The binder covers a surface made of loops on the rhamnogalacturonan lyase domain-containing protein from Actinomycetes. One stretch displays a tryptophan next to a proline, another a pair of leucines, and several arginines add positive charge to these nonpolar groups.

Target sequence: MAARWVRWAAAAGPWRTPLADPTGEDAARNQPADVWFLAGTTGGEERRHITVPARTPLFGPAFCLWSSDVLGRDDLPDAYGTVTVDGEARPTTPTGTPSPFDVRGVLLNPVTRTRRTVPLSVWGVWAEISPLAPGRHEIVLDGGDGHGFTVGVHFTVDVTRD

Starting binder, a 79-residue minibinder: GLKLVNIFRISDDEDEDELEKALDQILNGEENLDYTLDESSVKVVLSQVIEDKKGDDVYLDFVKDEDGNRWILGFLEEN

The binder meets this surface with a helix, a loop and several strands. The strands gather around target P14 and W15, the helix lies against target L107 and L108, and acidic side chains pair with target R16, R29 and R115. All structures here are modeled, so every effect on binding should be read as a prediction. Each variant is built on the current lead, the best design so far, and ranked against it.

## Variant 1: V63R

The substitution V63R, in strand 3, ranks far lower than the starting design. Binder V63 forms a hydrogen bond to target W15 through its backbone, and R63 keeps that bond, so the contacts do not explain the drop. Valine suits a β-strand, and a long, charged replacement may disturb the binder's own structure.

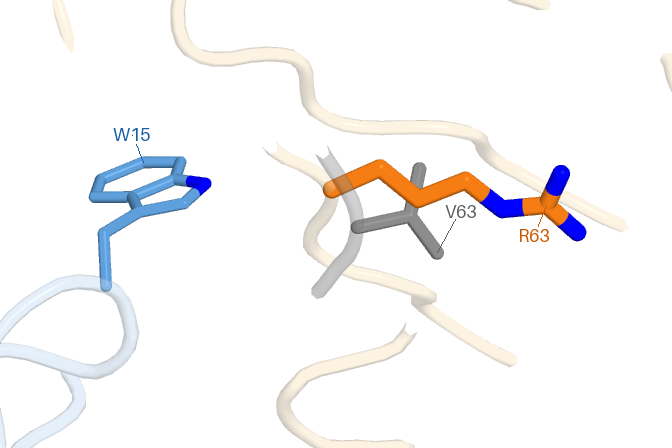
V63R beside target W15, with the old side chain in gray, the new one in orange and target residues in blue. Dashes in these pictures mark polar contacts in a single prediction; only those that persist from model to model count as bonds in the text.

## Variant 2: L60K

L60K, also in strand 3, ranks far lower. The original leucine only grazes target L108, yet with lysine there the complex has no reliable modeled pose. So marginal a contact is unlikely to account for this alone. The leucine may support the binder's nonpolar packing, where a charge would be costly.

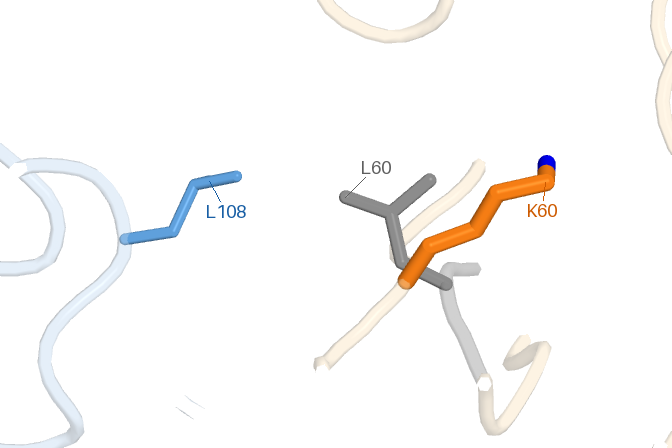
L60K near target L108, with the variant laid onto the earlier design's pose.

## Variant 3: F62Q

With F62Q, the design ranks far below the current lead. In strand 3, the phenylalanine ring rests against target P14, W15 and L108, linking the two nonpolar stretches. Glutamine retains P14 and W15 but loses L108, and the backbone hydrogen bond from binder W71 to target W15 also goes.

Binder L19 gains contact with target L107 and L108, and binder Q48 bonds to the backbone of target N109, without rescuing the variant. A smaller, polar amide is probably a poor replacement for a ring in such nonpolar surroundings.

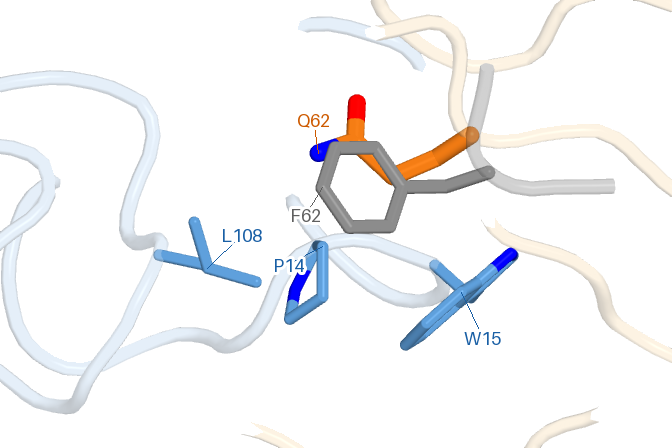
F62Q with target P14, W15 and L108.

## Variant 4: E20D

E20D, in the helix, leaves the ranking about where it was. Glutamate forms a salt bridge with target R115, and aspartate, one methylene shorter, does the same. The flexible arginine can presumably accommodate either length. The starting design remains the current lead.

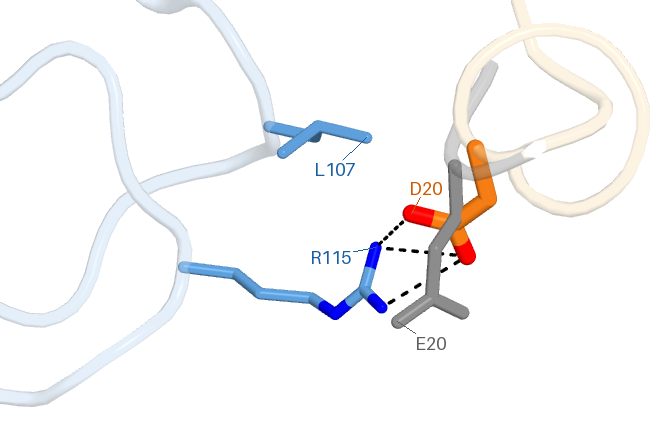
E20D with target L107 and R115.

## Variant 5: E14D and V45M

Together, E14D and V45M rank far lower. In the current lead, binder E14 reaches from a loop to pair with target R29, while V45 in strand 2 lies against target W15. The variant cannot be placed on the target with confidence, so its new contacts are unknown. The shorter acid might fall short of R29, or methionine might crowd the tryptophan, but the two effects cannot be separated.

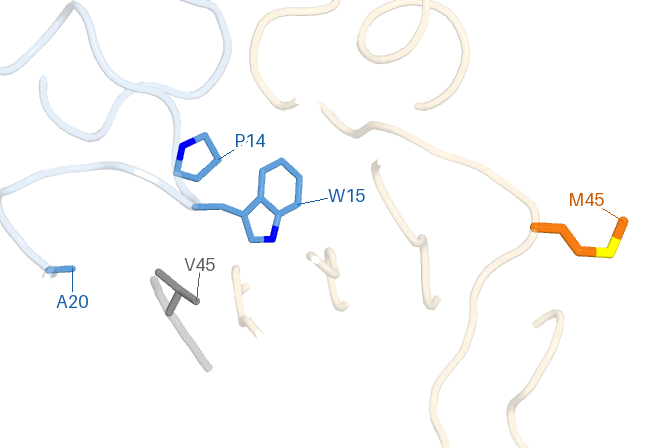
V45M near target P14, W15 and A20, with the variant laid onto the earlier design's pose.

## Variant 6: V49I

V49I ranks far lower as well. Binder V49, in strand 2, hydrogen-bonds to target R113 through its backbone, and the isoleucine variant yields no dependable pose. Isoleucine offers the same backbone groups and just one more carbon, so the contacts give no clear explanation. Even a conservative substitution can be poorly tolerated.

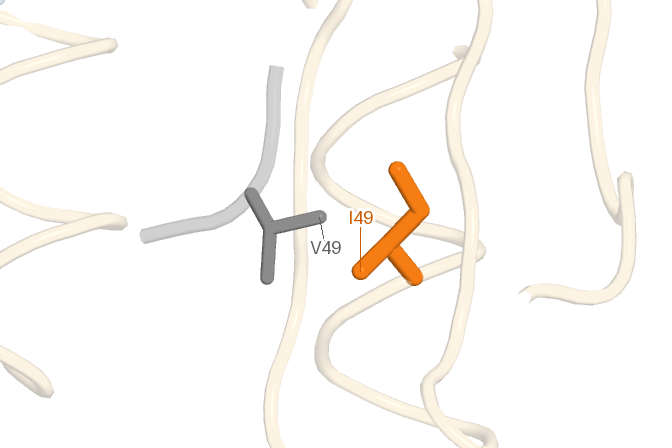
V49I, with the variant laid onto the earlier design's pose and no target residue close enough to be drawn.

## Variant 7: L19R

L19R, in the helix, ranks higher and becomes the current lead. The leucine contacts target W15. Arginine instead lies along target P14, L107 and L108 and donates a hydrogen bond to the backbone of L107. It likely suits this spot because its hydrocarbon stem can cover nonpolar groups while its tip satisfies a backbone carbonyl.

Other contacts form too: binder E16 with target V106, binder E20 with target L107, and binder I50 with target R113. The backbone bond between binder W71 and target W15 is lost, which evidently does not prevent a gain.

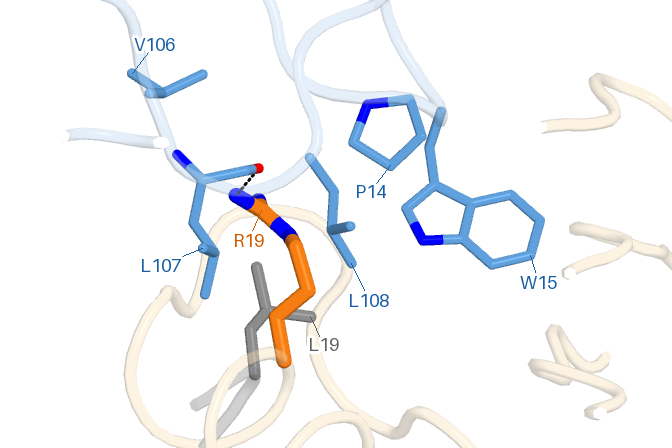
L19R with target P14, W15, V106, L107 and L108.

## Variant 8: D13L

Introducing D13L ranks the design far below the new lead. Binder D13 sits in a loop, touching target W15 and R16 and forming a salt bridge with the latter. With leucine, the modeled pose becomes uncertain. A plausible cause is the loss of the negative charge that complements R16.

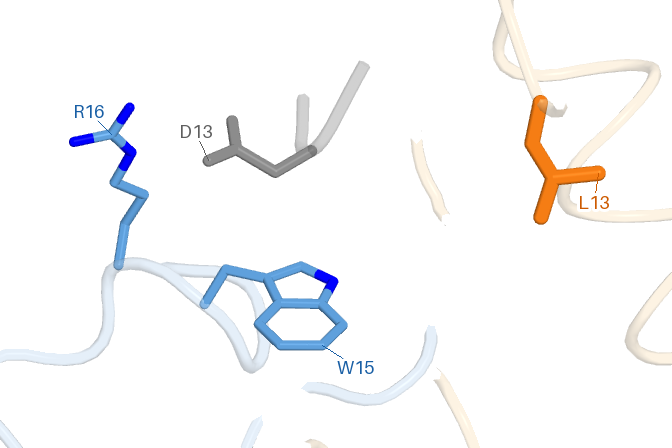
D13L near target W15 and R16, with the variant laid onto the earlier design's pose.

## Variant 9: Q48M and R70P

The pair Q48M and R70P ranks higher, and both substitutions are carried forward. In strand 2, binder Q48 bonds to the backbone of target L108 and lies against target R113. Methionine gives up the hydrogen bond for nonpolar contact with L108 and keeps R113.

In strand 4, binder R70 touches target W15 but brings its positive charge close to target R16. Proline preserves the tryptophan contact without that charge. Better nonpolar packing and reduced repulsion are both reasonable explanations, though neither substitution is tested alone.

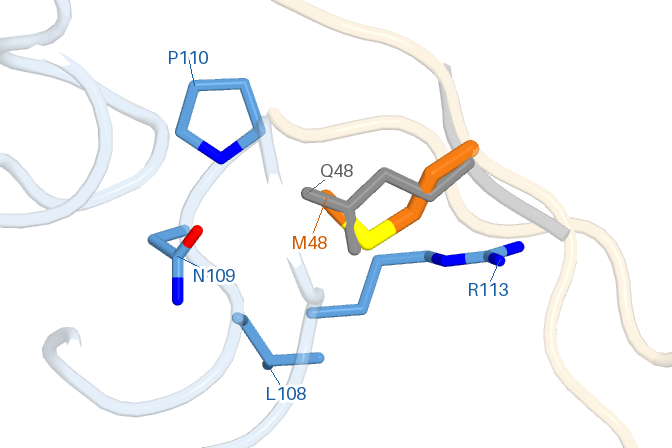
Q48M with target L108, N109, P110 and R113.

## Variant 10: M48W and P70H

Changing the same positions again, with M48W and P70H, gives a design that ranks far lower. Tryptophan keeps methionine's contacts with target L108 and R113 and extends to N109 and P110. Histidine, like proline, touches target W15. Binder K64 gains a hydrogen bond to the backbone of W15 and a salt bridge with target E25, and binder W71 recovers its backbone bond, while binder R19 loses target P14.

The interface looks richer, so its contacts alone do not explain the result. One or both rings may fit only by shifting their neighbors.

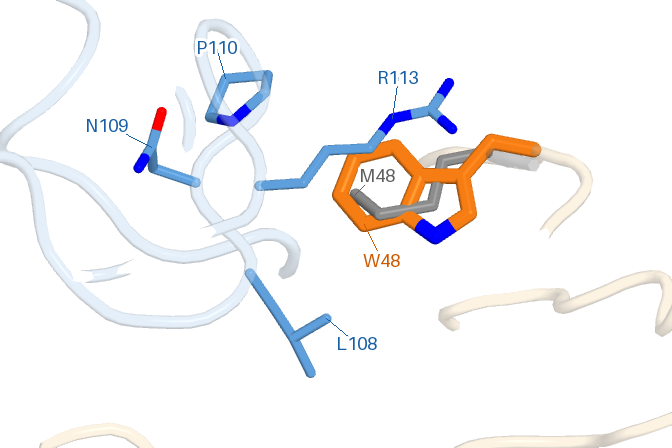
M48W with target L108, N109, P110 and R113.

## Variant 11: E16T and I72Q

E16T combined with I72Q ranks far lower. In the helix, binder E16 lies against target V106 and bonds to the backbone of L107, whereas the shorter threonine makes no persistent target contact. In strand 4, I72 packs against target W15, but glutamine only brushes W15 and L108. Binder R19 again loses target P14, and the W71 backbone bond returns. Both substituted positions lose contact, and either could be responsible.

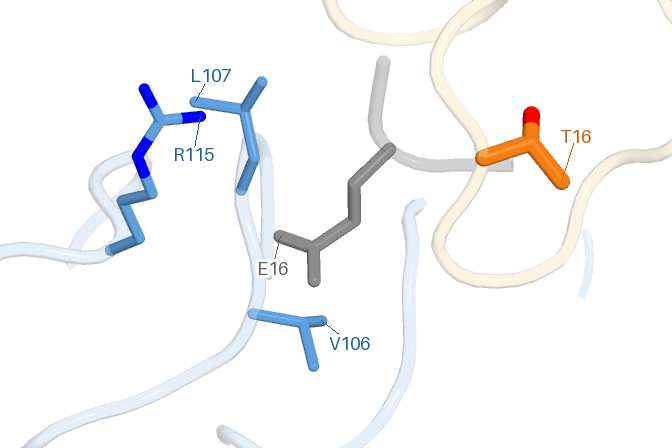
E16T with target V106, L107 and R115.

## Variant 12: E39V and K64R

The variant carrying E39V and K64R ranks higher and takes over as the current lead. Binder position 39, in a loop, has no lasting target contact as either residue. In strand 3, both K64 and R64 lie against target W15, and the arginine also comes near the like charge of target R16. Elsewhere, binder E16 gains a salt bridge with target R115, and binder W71 regains its backbone bond to W15.

Arginine's flat guanidinium group may suit the tryptophan ring well enough to offset some repulsion. An indirect effect of V39 is also possible, so the credit belongs to the pair.

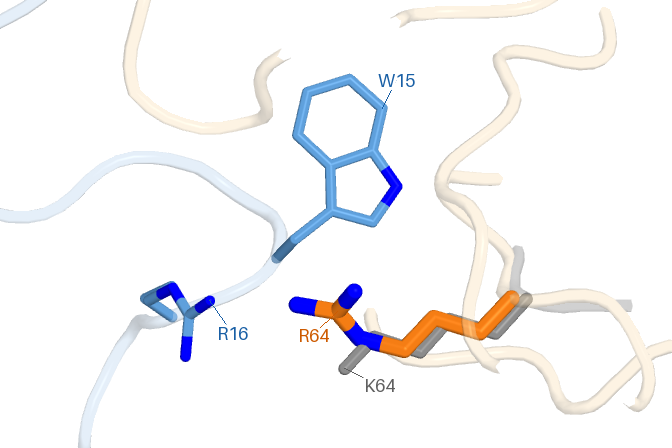
K64R with target W15 and R16.

## Variant 13: L46D and W71F

L46D with W71F ranks lower. Binder L46, in strand 2, spans target P14 and P110, and aspartate retains only P14. In strand 4, F71 makes the same backbone bond to target W15 as W71. The visible loss is at position 46, where a carboxylate seems ill suited to two proline rings, although the smaller ring at 71 could matter within the binder.

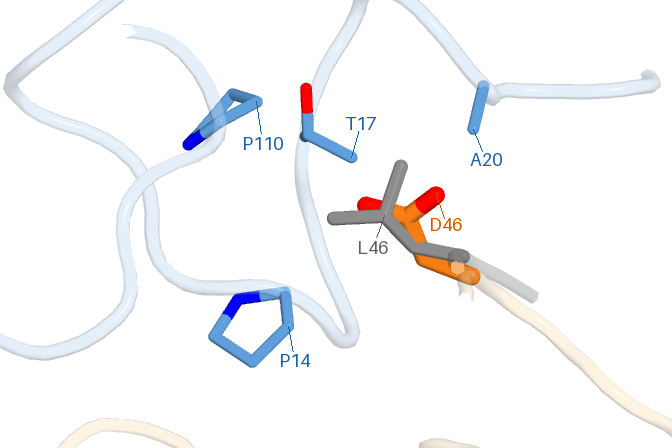
L46D with target P14, T17, A20 and P110.

## Variant 14: K43Y

K43Y, in strand 2, ranks about level with the current lead and is not retained. Lysine has no consistent contact with the target, while tyrosine reaches target P22. Aromatic rings often pair well with proline, but this peripheral contact appears to add little.

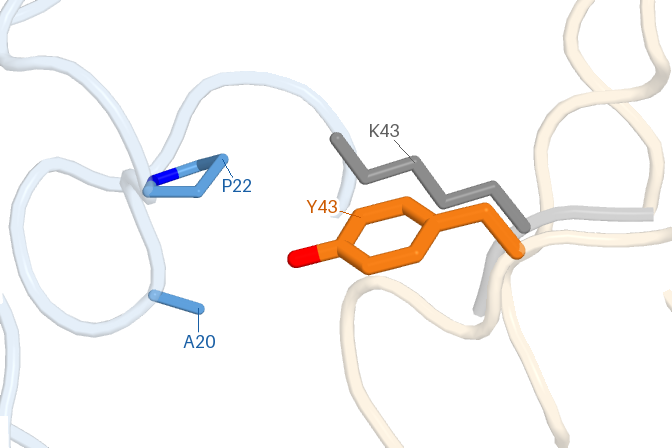
K43Y with target A20 and P22.

## Variant 15: D17Q and E20L

The helix substitutions D17Q and E20L leave the rank essentially unchanged, and the current lead stays. Binder position 17 only skims target R115 as either residue. L20 keeps glutamate's contact with target L107 but cannot form its salt bridge with R115. Binder E16 also loses its bridge to R115, and binder R19 its packing against L107. Unless the substitutions compensate for each other, pairing with R115 seems dispensable.

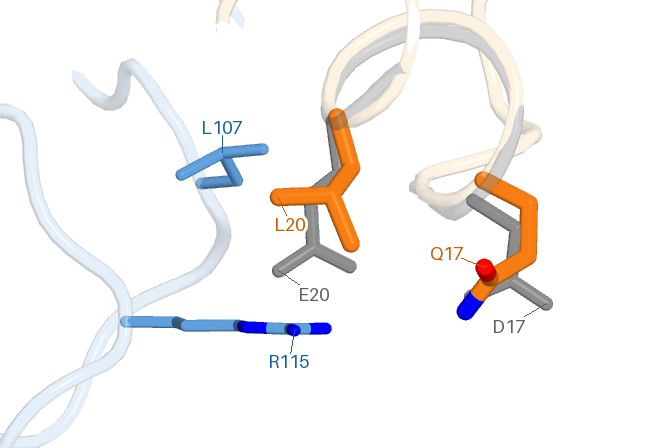
E20L and D17Q with target L107 and R115.

## Variant 16: V63F

V63F ranks lower than the current lead. The backbone bond to target W15 survives, as it does with arginine, but binder V45 loses contact with W15 and binder E16 loses its salt bridge with target R115. Both larger replacements at 63 fare badly, one charged and one nonpolar, suggesting that valine's compact, branched shape helps position the strands.

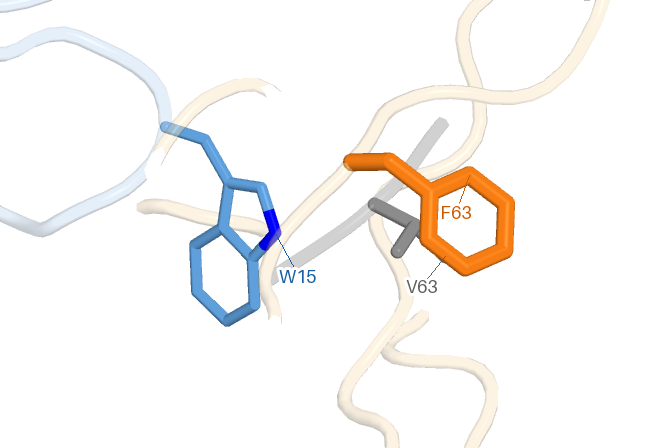
V63F with target W15.

## Variant 17: D13W and R64L

Paired, D13W and R64L rank lower. Binder W13 keeps the contacts with target W15 and R16 and adds R29, but the salt bridge with R16 is gone. L64 still touches W15 and removes the like charge near R16, while binder R19 loses target P14. The substitutions cannot be judged separately, though the result agrees with D13L in suggesting that position 13 benefits from its acid.

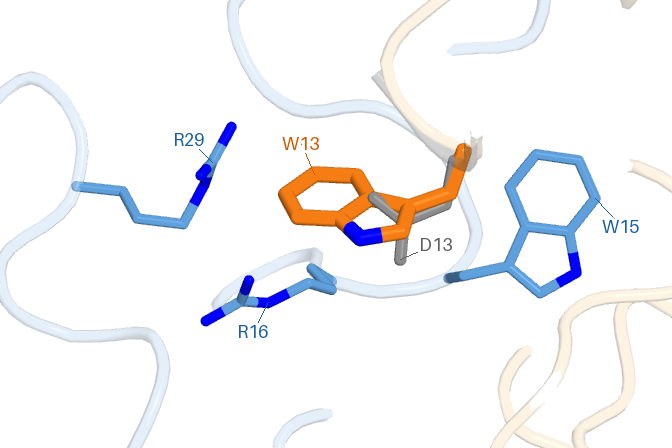
D13W with target W15, R16 and R29.

## The final design

The best design overall is variant 12, which carries L19R, E39V, Q48M, K64R and R70P. It ranks far higher than the start, and its interface is predicted with confidence.

Final sequence: GLKLVNIFRISDDEDEDEREKALDQILNGEENLDYTLDVSSVKVVLSMVIEDKKGDDVYLDFVRDEDGNPWILGFLEEN

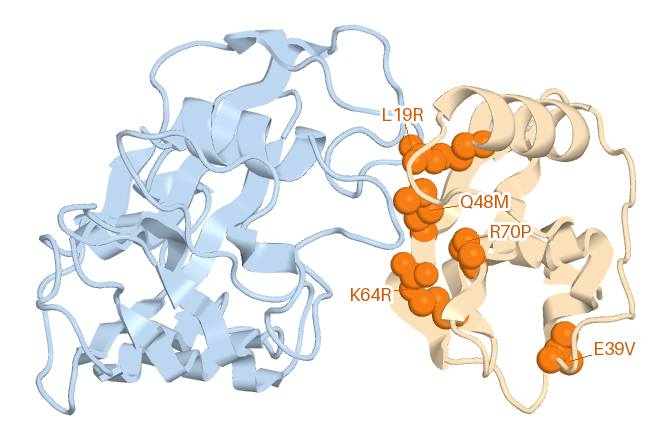
The whole final complex, with the target in pale blue, the binder in pale orange and side chains that differ from the start as orange spheres.

## What this target wants from a binder

The predictions favor a close, largely nonpolar enclosure for target W15, supplied by binder I10, V45, F62, P70 and I72 together with R64. The aromatic F62 links it to target L108, while L23, L46 and the flexible M48 cover the neighboring leucines and prolines. Arginine at 19, the only substitution to raise the rank alone, combines packing with a hydrogen bond to the backbone of target L107, which the long side chain of binder E16 also reaches.

Among the charged contacts, the models best support an acid at binder position 13, facing target R16. Binder E14 pairs with target R29 but is never tested alone, and positions 17, 20 and 43 appear more permissive.

The predictions also favor keeping valine at binder positions 49 and 63, whose backbones bond to the target, and leucine at 60. They argue against polar replacements at 60 and 62 and, less directly, at 46 and 72, and against bulky rings at 48 and 70 together. Extra contacts alone are an unreliable guide to predicted binding on this surface.